Client: My target is a Streptomyces protein containing a superoxide dismutase copper/zinc binding domain, and this may be just one domain of it: MRASGEFGPAGADGKAVTYDERLVPHGAGVKVTQRADRDGMSVAVRVRGVAADHTFGVHVHTGVCTADPDAAGPHYQNVRDPEPPSTDPEYANPRNEVWLDFTSDDDGTARSAAWHPWQFRPGEARSVVLHERATSSEPGEAGMAGERVACFTVPFMGGEAASGGA

My starting design is an 81-residue minibinder: QEEGDYDELEELFDEFMRFFNRMRKKYNLDEKKEDKFWDLMNKLFALFMELEDSDLDEEYKRKMFKKKFRELIKEFLRLLR

The two are predicted to dock like this:
Amino acid sequence: MRASGEFGPAGADGKAVTYDERLVPHGAGVKVTQRADRDGMSVAVRVRGVAADHTFGVHVHTGVCTADPDAAGPHYQNVRDPEPPSTDPEYANPRNEVWLDFTSDDDGTARSAAWHPWQFRPGEARSVVLHERATSSEPGEAGMAGERVACFTVPFMGGEAASGGA
Amino acid sequence: QEEGDYDELEELFDEFMRFFNRMRKKYNLDEKKEDKFWDLMNKLFALFMELEDSDLDEEYKRKMFKKKFRELIKEFLRLLR
């Protein structure tokens, strides 16, 4: 699966929305690729034209992008934390979630990739969200990366069996 | 000519990922070894993305990717010790 877009204002018909034009200007580009088979999946993100020399927390979320940043919902988790909002490092970690954090270069270009030995449950992974800072691994703050600054709706492929969603 | 929308580098990547998954499943890794395995897989994926994005010759991309795969096999075998 491959998806691409250009970030635009909230409420536009595009699938890529910026909530902070200082960090993610209108016209900044994004590309997401996913490869999946019965043994696992790989997810990659590439951006251009974002703020230079900035670290973004980047995660796969369960909802689609709208004018409301909260509409993207929580991070996708392979094993769901029974106690939302999830900040427990047993669940909010780079193995159980998809973390794609990156630091942009002098030209506002970056890429990140992650491989997992599991696949998304069908229909439950819907977007990639950029946050204002690096994703924390600290207890009580695990998975937190500050405000949502951009959101890209992605038609992620799901597997046949839902492991954590039974 | 497209029946699968696939190229030789992408085919190698899929083949190598399947190989490492078979090895992982065969050798019941403990938590520390699972972390190292996860790092190996991400190293392989990172090189794949870099080569996909480059204008390098396709034969050279495959050669570099196969070389990295052999290095990661050696690291995996050391992990099993």

How does it sit?

Consultant: Every structure and binding outcome here is computed, not measured. Two binder helices lie against the target's strands and nearby loops. The binder's M17, F37, W38 and M41 gather around target W115, while F45 rests on target S42, V43, A113 and A114. Acidic binder residues pair with target R35, R46 and R95. Each step is compared with the baseline, the best design so far.

Client: What does F13H do?

Consultant: The predicted effect is negative. F13, in the first helix, only grazes target R35 and S42, yet with the more polar histidine the model cannot place the binder reliably. Such light contact doesn't explain the loss.

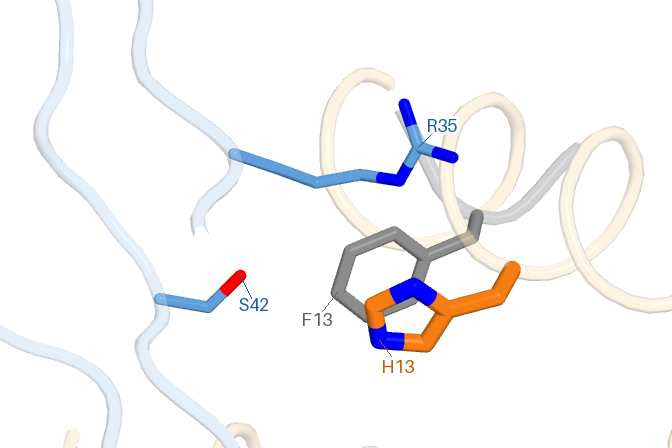
F13H near target R35 and S42, with the old side chain gray, the new one orange and target residues blue. Here and below, any dashes link polar atoms that lie close in one sampled model; the text follows the consensus of the predictions, so the two can differ.

Client: And E31Y+E50K+E52N?

Consultant: That is far less likely to bind, by the model, with no dependable placement. These second-helix glutamates all face target arginines: E31 brushes R95, E50 brushes R111, and E52 forms salt bridges with R35 and R46. Losing negative charge there may hurt, but no single substitution can be blamed.

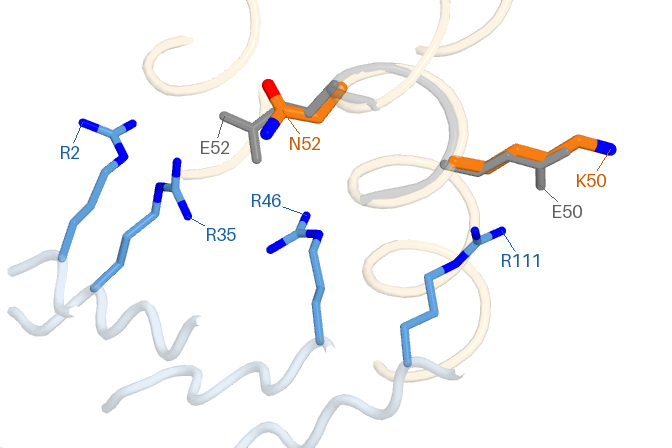
E52N and E50K, laid onto the earlier design's pose, with target R2, R35, R46 and R111.

Client: What about F48H+M49I+E52D?

Consultant: It is predicted to bind more weakly, in an uncertain position. In the baseline, F48 leans on target R35 and M49 on A44, R46 and R111. Aspartate keeps E52's charge with less reach, though the three effects can't be separated.

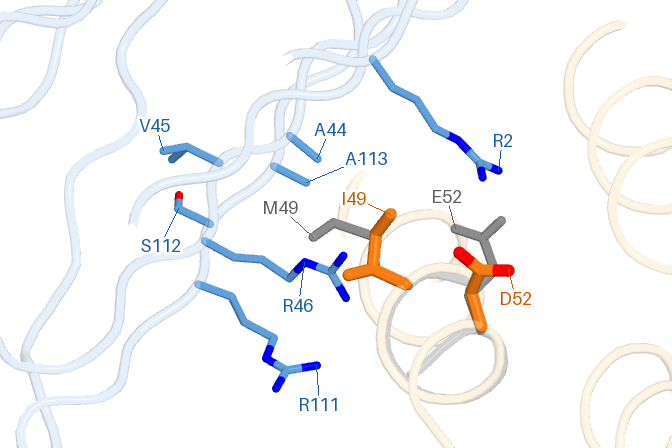
M49I and E52D with target residues including A44, R46 and R111.

Client: M41L?

Consultant: This is predicted to be deleterious. M41 lies against target W115, and with leucine the pose becomes unreliable. A branched side chain may fit that ring less well than flexible methionine.

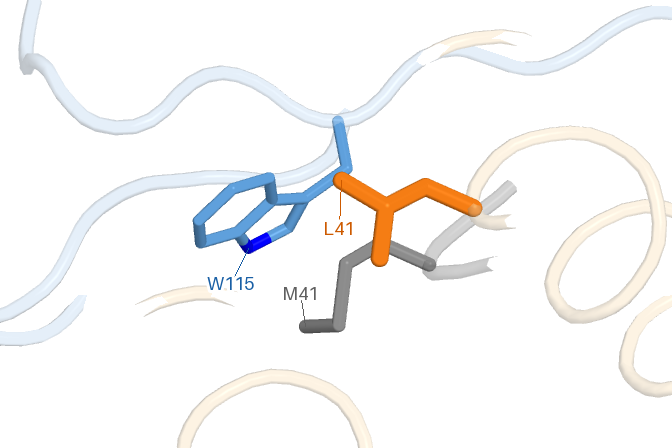
M41L beside target W115.

Client: How about D35L?

Consultant: The binder is predicted to bind more tightly, so this becomes the baseline. Leucine gives up a salt bridge with target R95 but still lies against it, while binder N21 loses contact with target W115. Arginine has a nonpolar stem, which leucine may suit better.

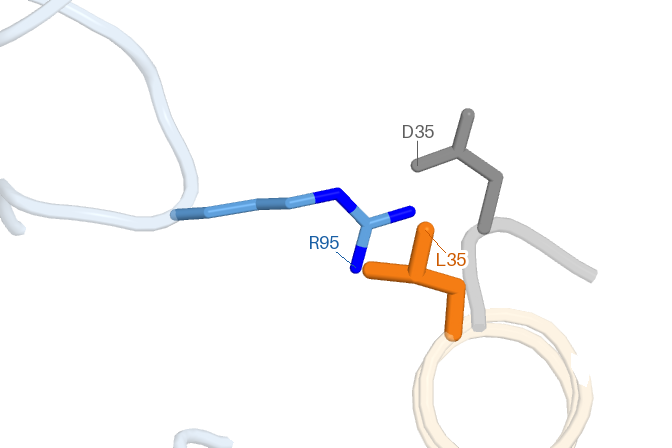
D35L beside target R95.

Client: What happens with R24Y?

Consultant: The predicted effect is negative. R24, in the first helix, now only skims target D39 and P117, whereas tyrosine presses against W115 and P117. Binder N21 and K25 gain hydrogen bonds, but W38 and N42 lose theirs to the target's W115 backbone. The added contact may come at the cost of the second helix's fit.

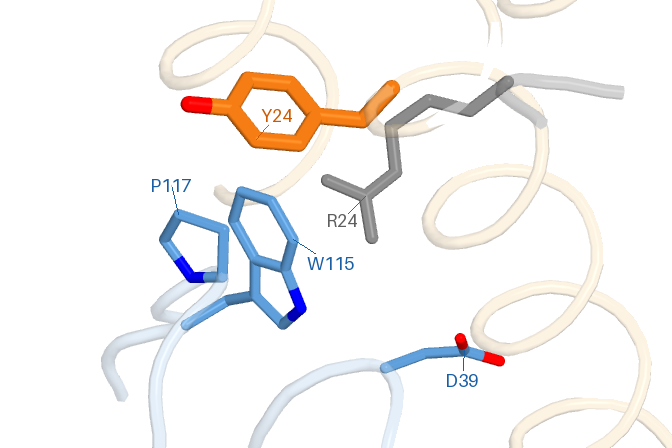
R24Y with target D39, W115 and P117.

Client: And N42G?

Consultant: By the model it is much more likely to bind, and it is carried forward. Asparagine hydrogen-bonded to the target's W115 backbone, while glycine hardly reaches A113, A114 and W115. Binder W38 loses its hydrogen bond too, but R24 gains contact with target W115, F45 with R35, and E31 a salt bridge with R95. Removing bulk probably lets the helix settle better against the strand.

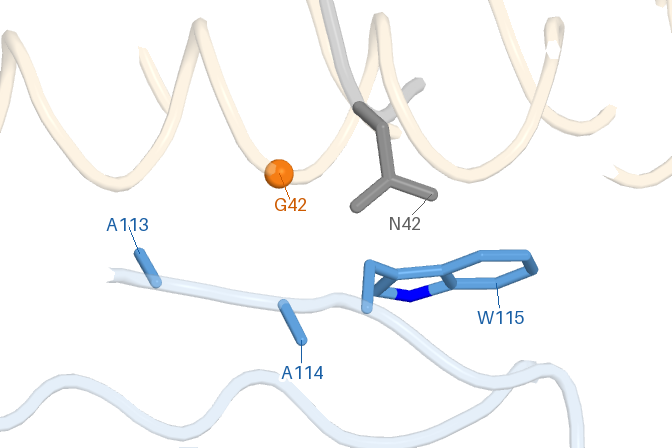
N42G with target A113, A114 and W115.

Client: What of N21V+R24V+E31R?

Consultant: It is predicted to be strongly deleterious, and no trustworthy pose emerges. N21 touched target D39, R24 touched W115, and E31 paired with R95. Valines have less reach and arginine could repel R95, but their individual shares are unknown.

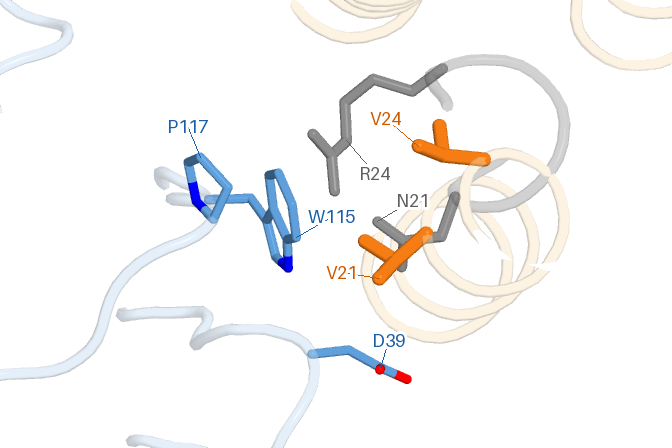
N21V and R24V with target D39, W115 and P117.

Client: E52R?

Consultant: The design is predicted to bind far more weakly, with no clear placement. In this baseline E52 only brushes target R2, so lost contacts explain little. Repulsion from the target's arginine-rich surface is a plausible cause.

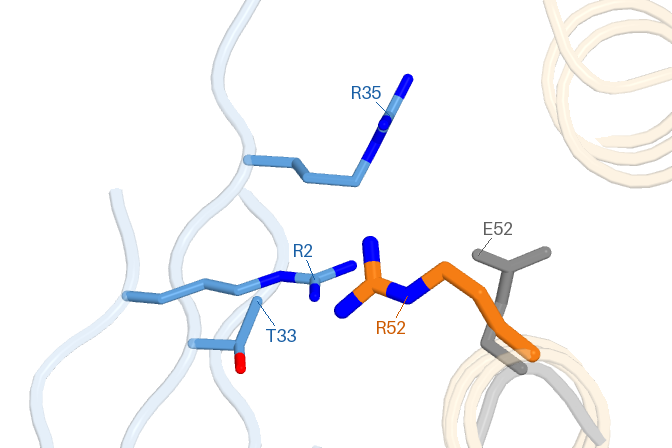
E52R, laid onto the earlier design's pose, with target R2, T33 and R35.

Client: How does W38M fare?

Consultant: It is predicted to be beneficial and joins the baseline. Methionine keeps tryptophan's contacts with target R95, W115, H116 and P117. Binder F37 regains contact with W115 and R24 reaches P117, suggesting that a slimmer side chain lets its neighbors close in.

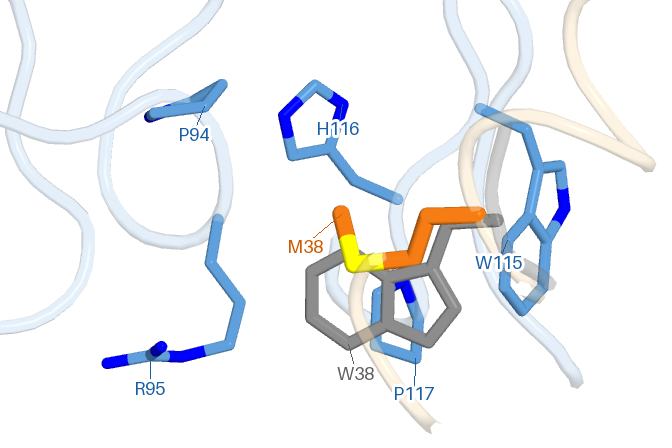
W38M with target P94, R95, W115, H116 and P117.

Client: D53E?

Consultant: That is predicted to be neutral, so D53 stays. Either acid forms salt bridges with target K31, R46 and R111, so the extra length seems unimportant.

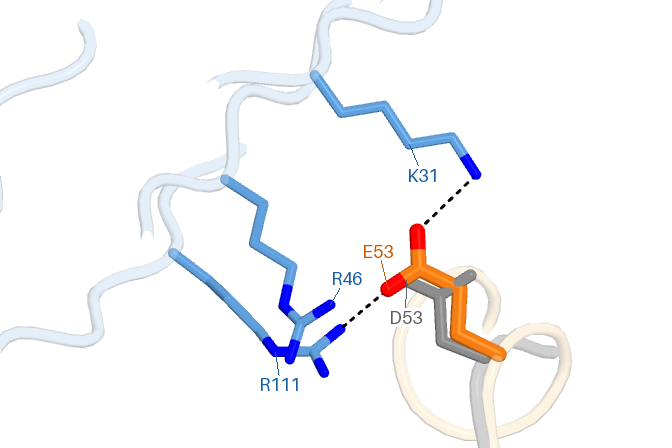
D53E with target K31, R46 and R111.

Client: And E10L?

Consultant: Predicted binding is about the same, and E10 stays. Leucine still touches target R35 without the salt bridge, while binder F13 loses contact with that arginine. This charge pair looks dispensable.

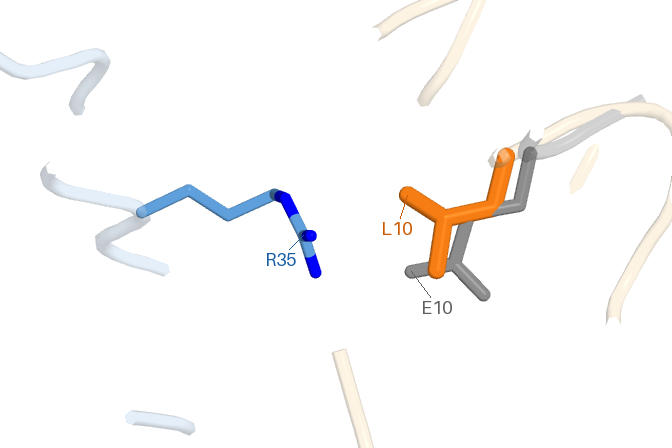
E10L beside target R35.

Client: What about F37W?

Consultant: It is less likely to bind, by the model. Phenylalanine sits against target W115, but tryptophan scarcely meets it. The larger ring probably cannot adopt the same fit.

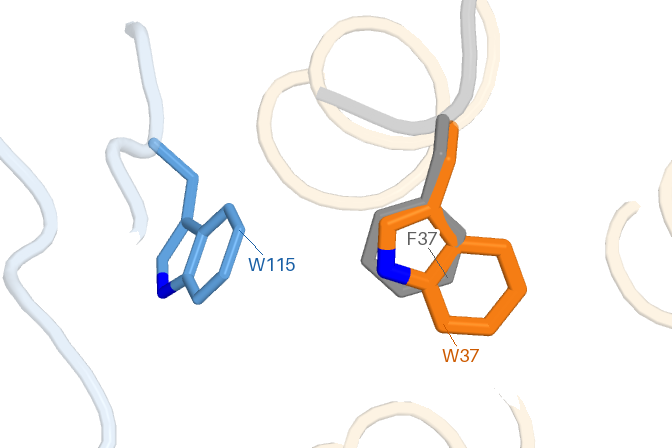
F37W beside target W115.

Client: E31G?

Consultant: The predicted effect is negligible, and the baseline stands. Glycine loses the salt bridge and most contact with target R95, so that pairing apparently contributes little.

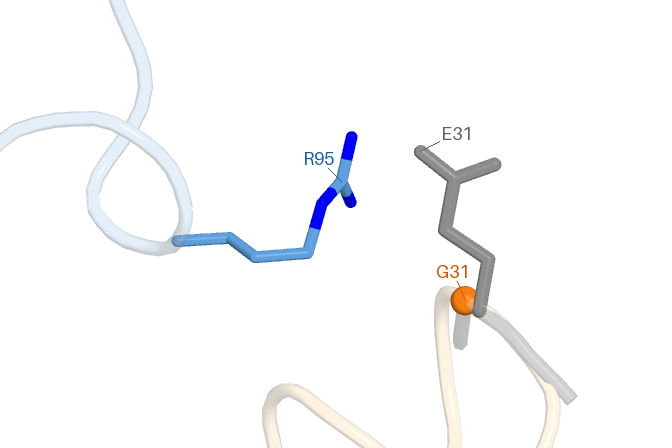
E31G beside target R95.

Client: What does K25R do?

Consultant: It is predicted to be neutral and isn't kept. Either positive side chain pairs with D39 in a target loop.

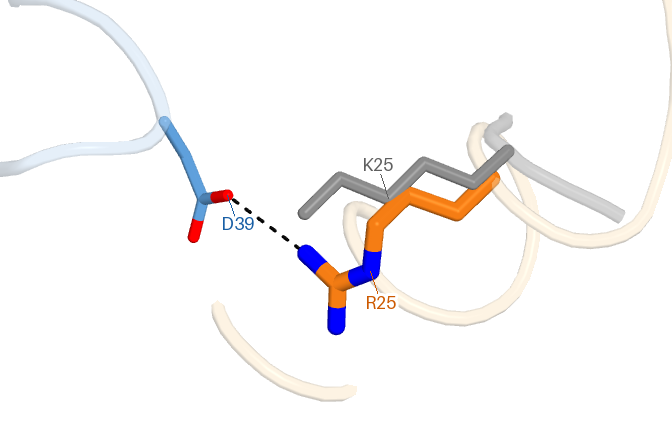
K25R beside target D39.

Client: And E34M+G42A+M49V?

Consultant: Together they are predicted to bind more tightly, making a new baseline. E34 only grazed target P117, whereas M34 lies against W115 and P117. A42 rests on target A114, which glycine hardly reached. M49 touched target T33 in this baseline, and V49 adds A44 and R46. Better nonpolar packing probably helps, though no substitution can take the credit alone.

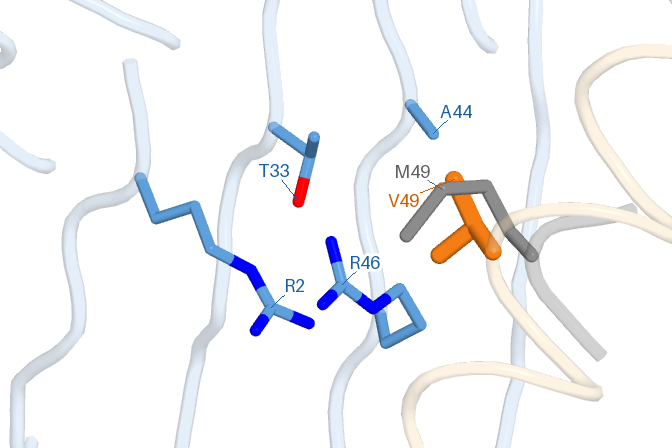
M49V with target R2, T33, A44 and R46.

Client: How about M41F+A42D+E50Q?

Consultant: The predicted effect is strongly negative, and the pose is no longer dependable. M41 touched target W115, A42 touched A114, and E50 touched R111. Phenylalanine may crowd W115, aspartate may put charge in a tight space, and glutamine removes a charge beside arginine. Any of these could contribute.

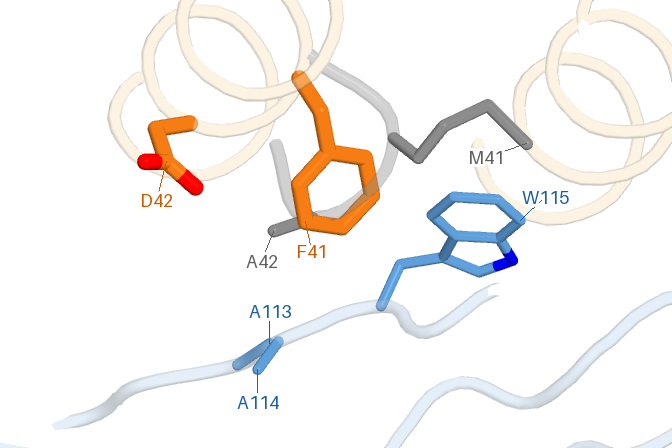
M41F and A42D with target A113, A114 and W115.

Client: E31D?

Consultant: By the model it is about as likely to bind, so E31 stays. The shorter acid keeps the salt bridge to target R95 with less packing, consistent with glycine's neutral result.

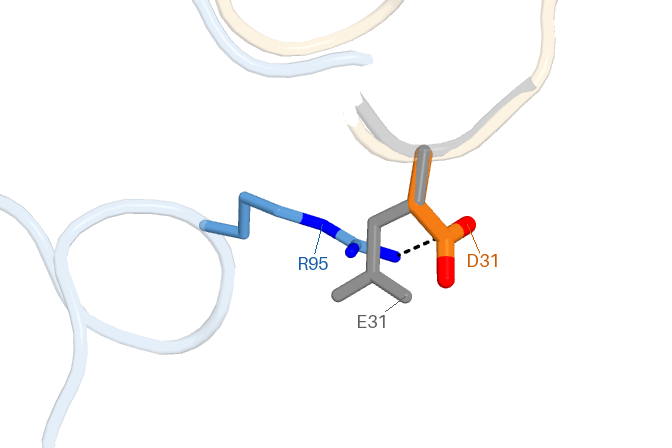
E31D beside target R95.

Client: Which design is best overall?

Consultant: The one carrying E34M+D35L+W38M+N42A+M49V. It is predicted to bind far more tightly than the start, with a confidently modelled interface: QEEGDYDELEELFDEFMRFFNRMRKKYNLDEKKMLKFMDLMAKLFALFVELEDSDLDEEYKRKMFKKKFRELIKEFLRLLR

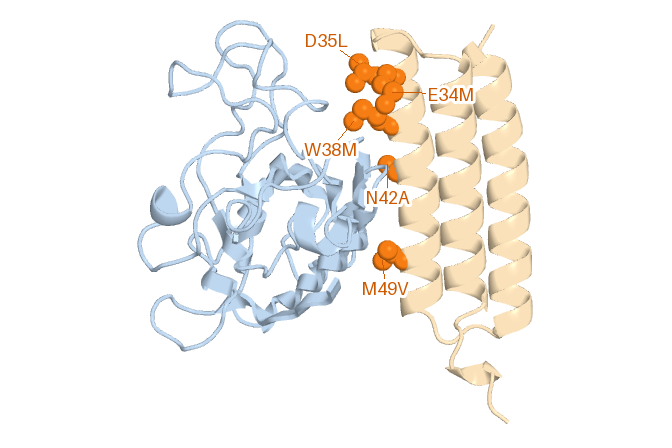
The final complex, with the target pale blue, the binder pale orange and side chains that differ from the start as orange spheres.

Client: So what does this target want from a binder?

Consultant: The predictions favor a close, largely nonpolar fit around target W115, supplied by binder M17, M34, F37, M38 and M41 along with R24. Methionine does better than tryptophan at 38 or leucine at 41, and phenylalanine better than tryptophan at 37. They favor a tiny residue at binder position 42, facing target A114, and leucine at 35, against target R95. Binder F45, F48 and V49 cover the neighboring strands, although F45 is never varied and the other two change only in combinations.

Around that core, the modelled design places acids near target arginines, with D53 pairing with R2 and R46. The salt bridges from binder E10 and E31 each appear dispensable, and either lysine or arginine serves at 25. The predictions argue against histidine at binder position 13, tyrosine at 24 and especially arginine at 52. They also caution against keeping a hydrogen bond or salt bridge where a smaller or nonpolar side chain may fit better.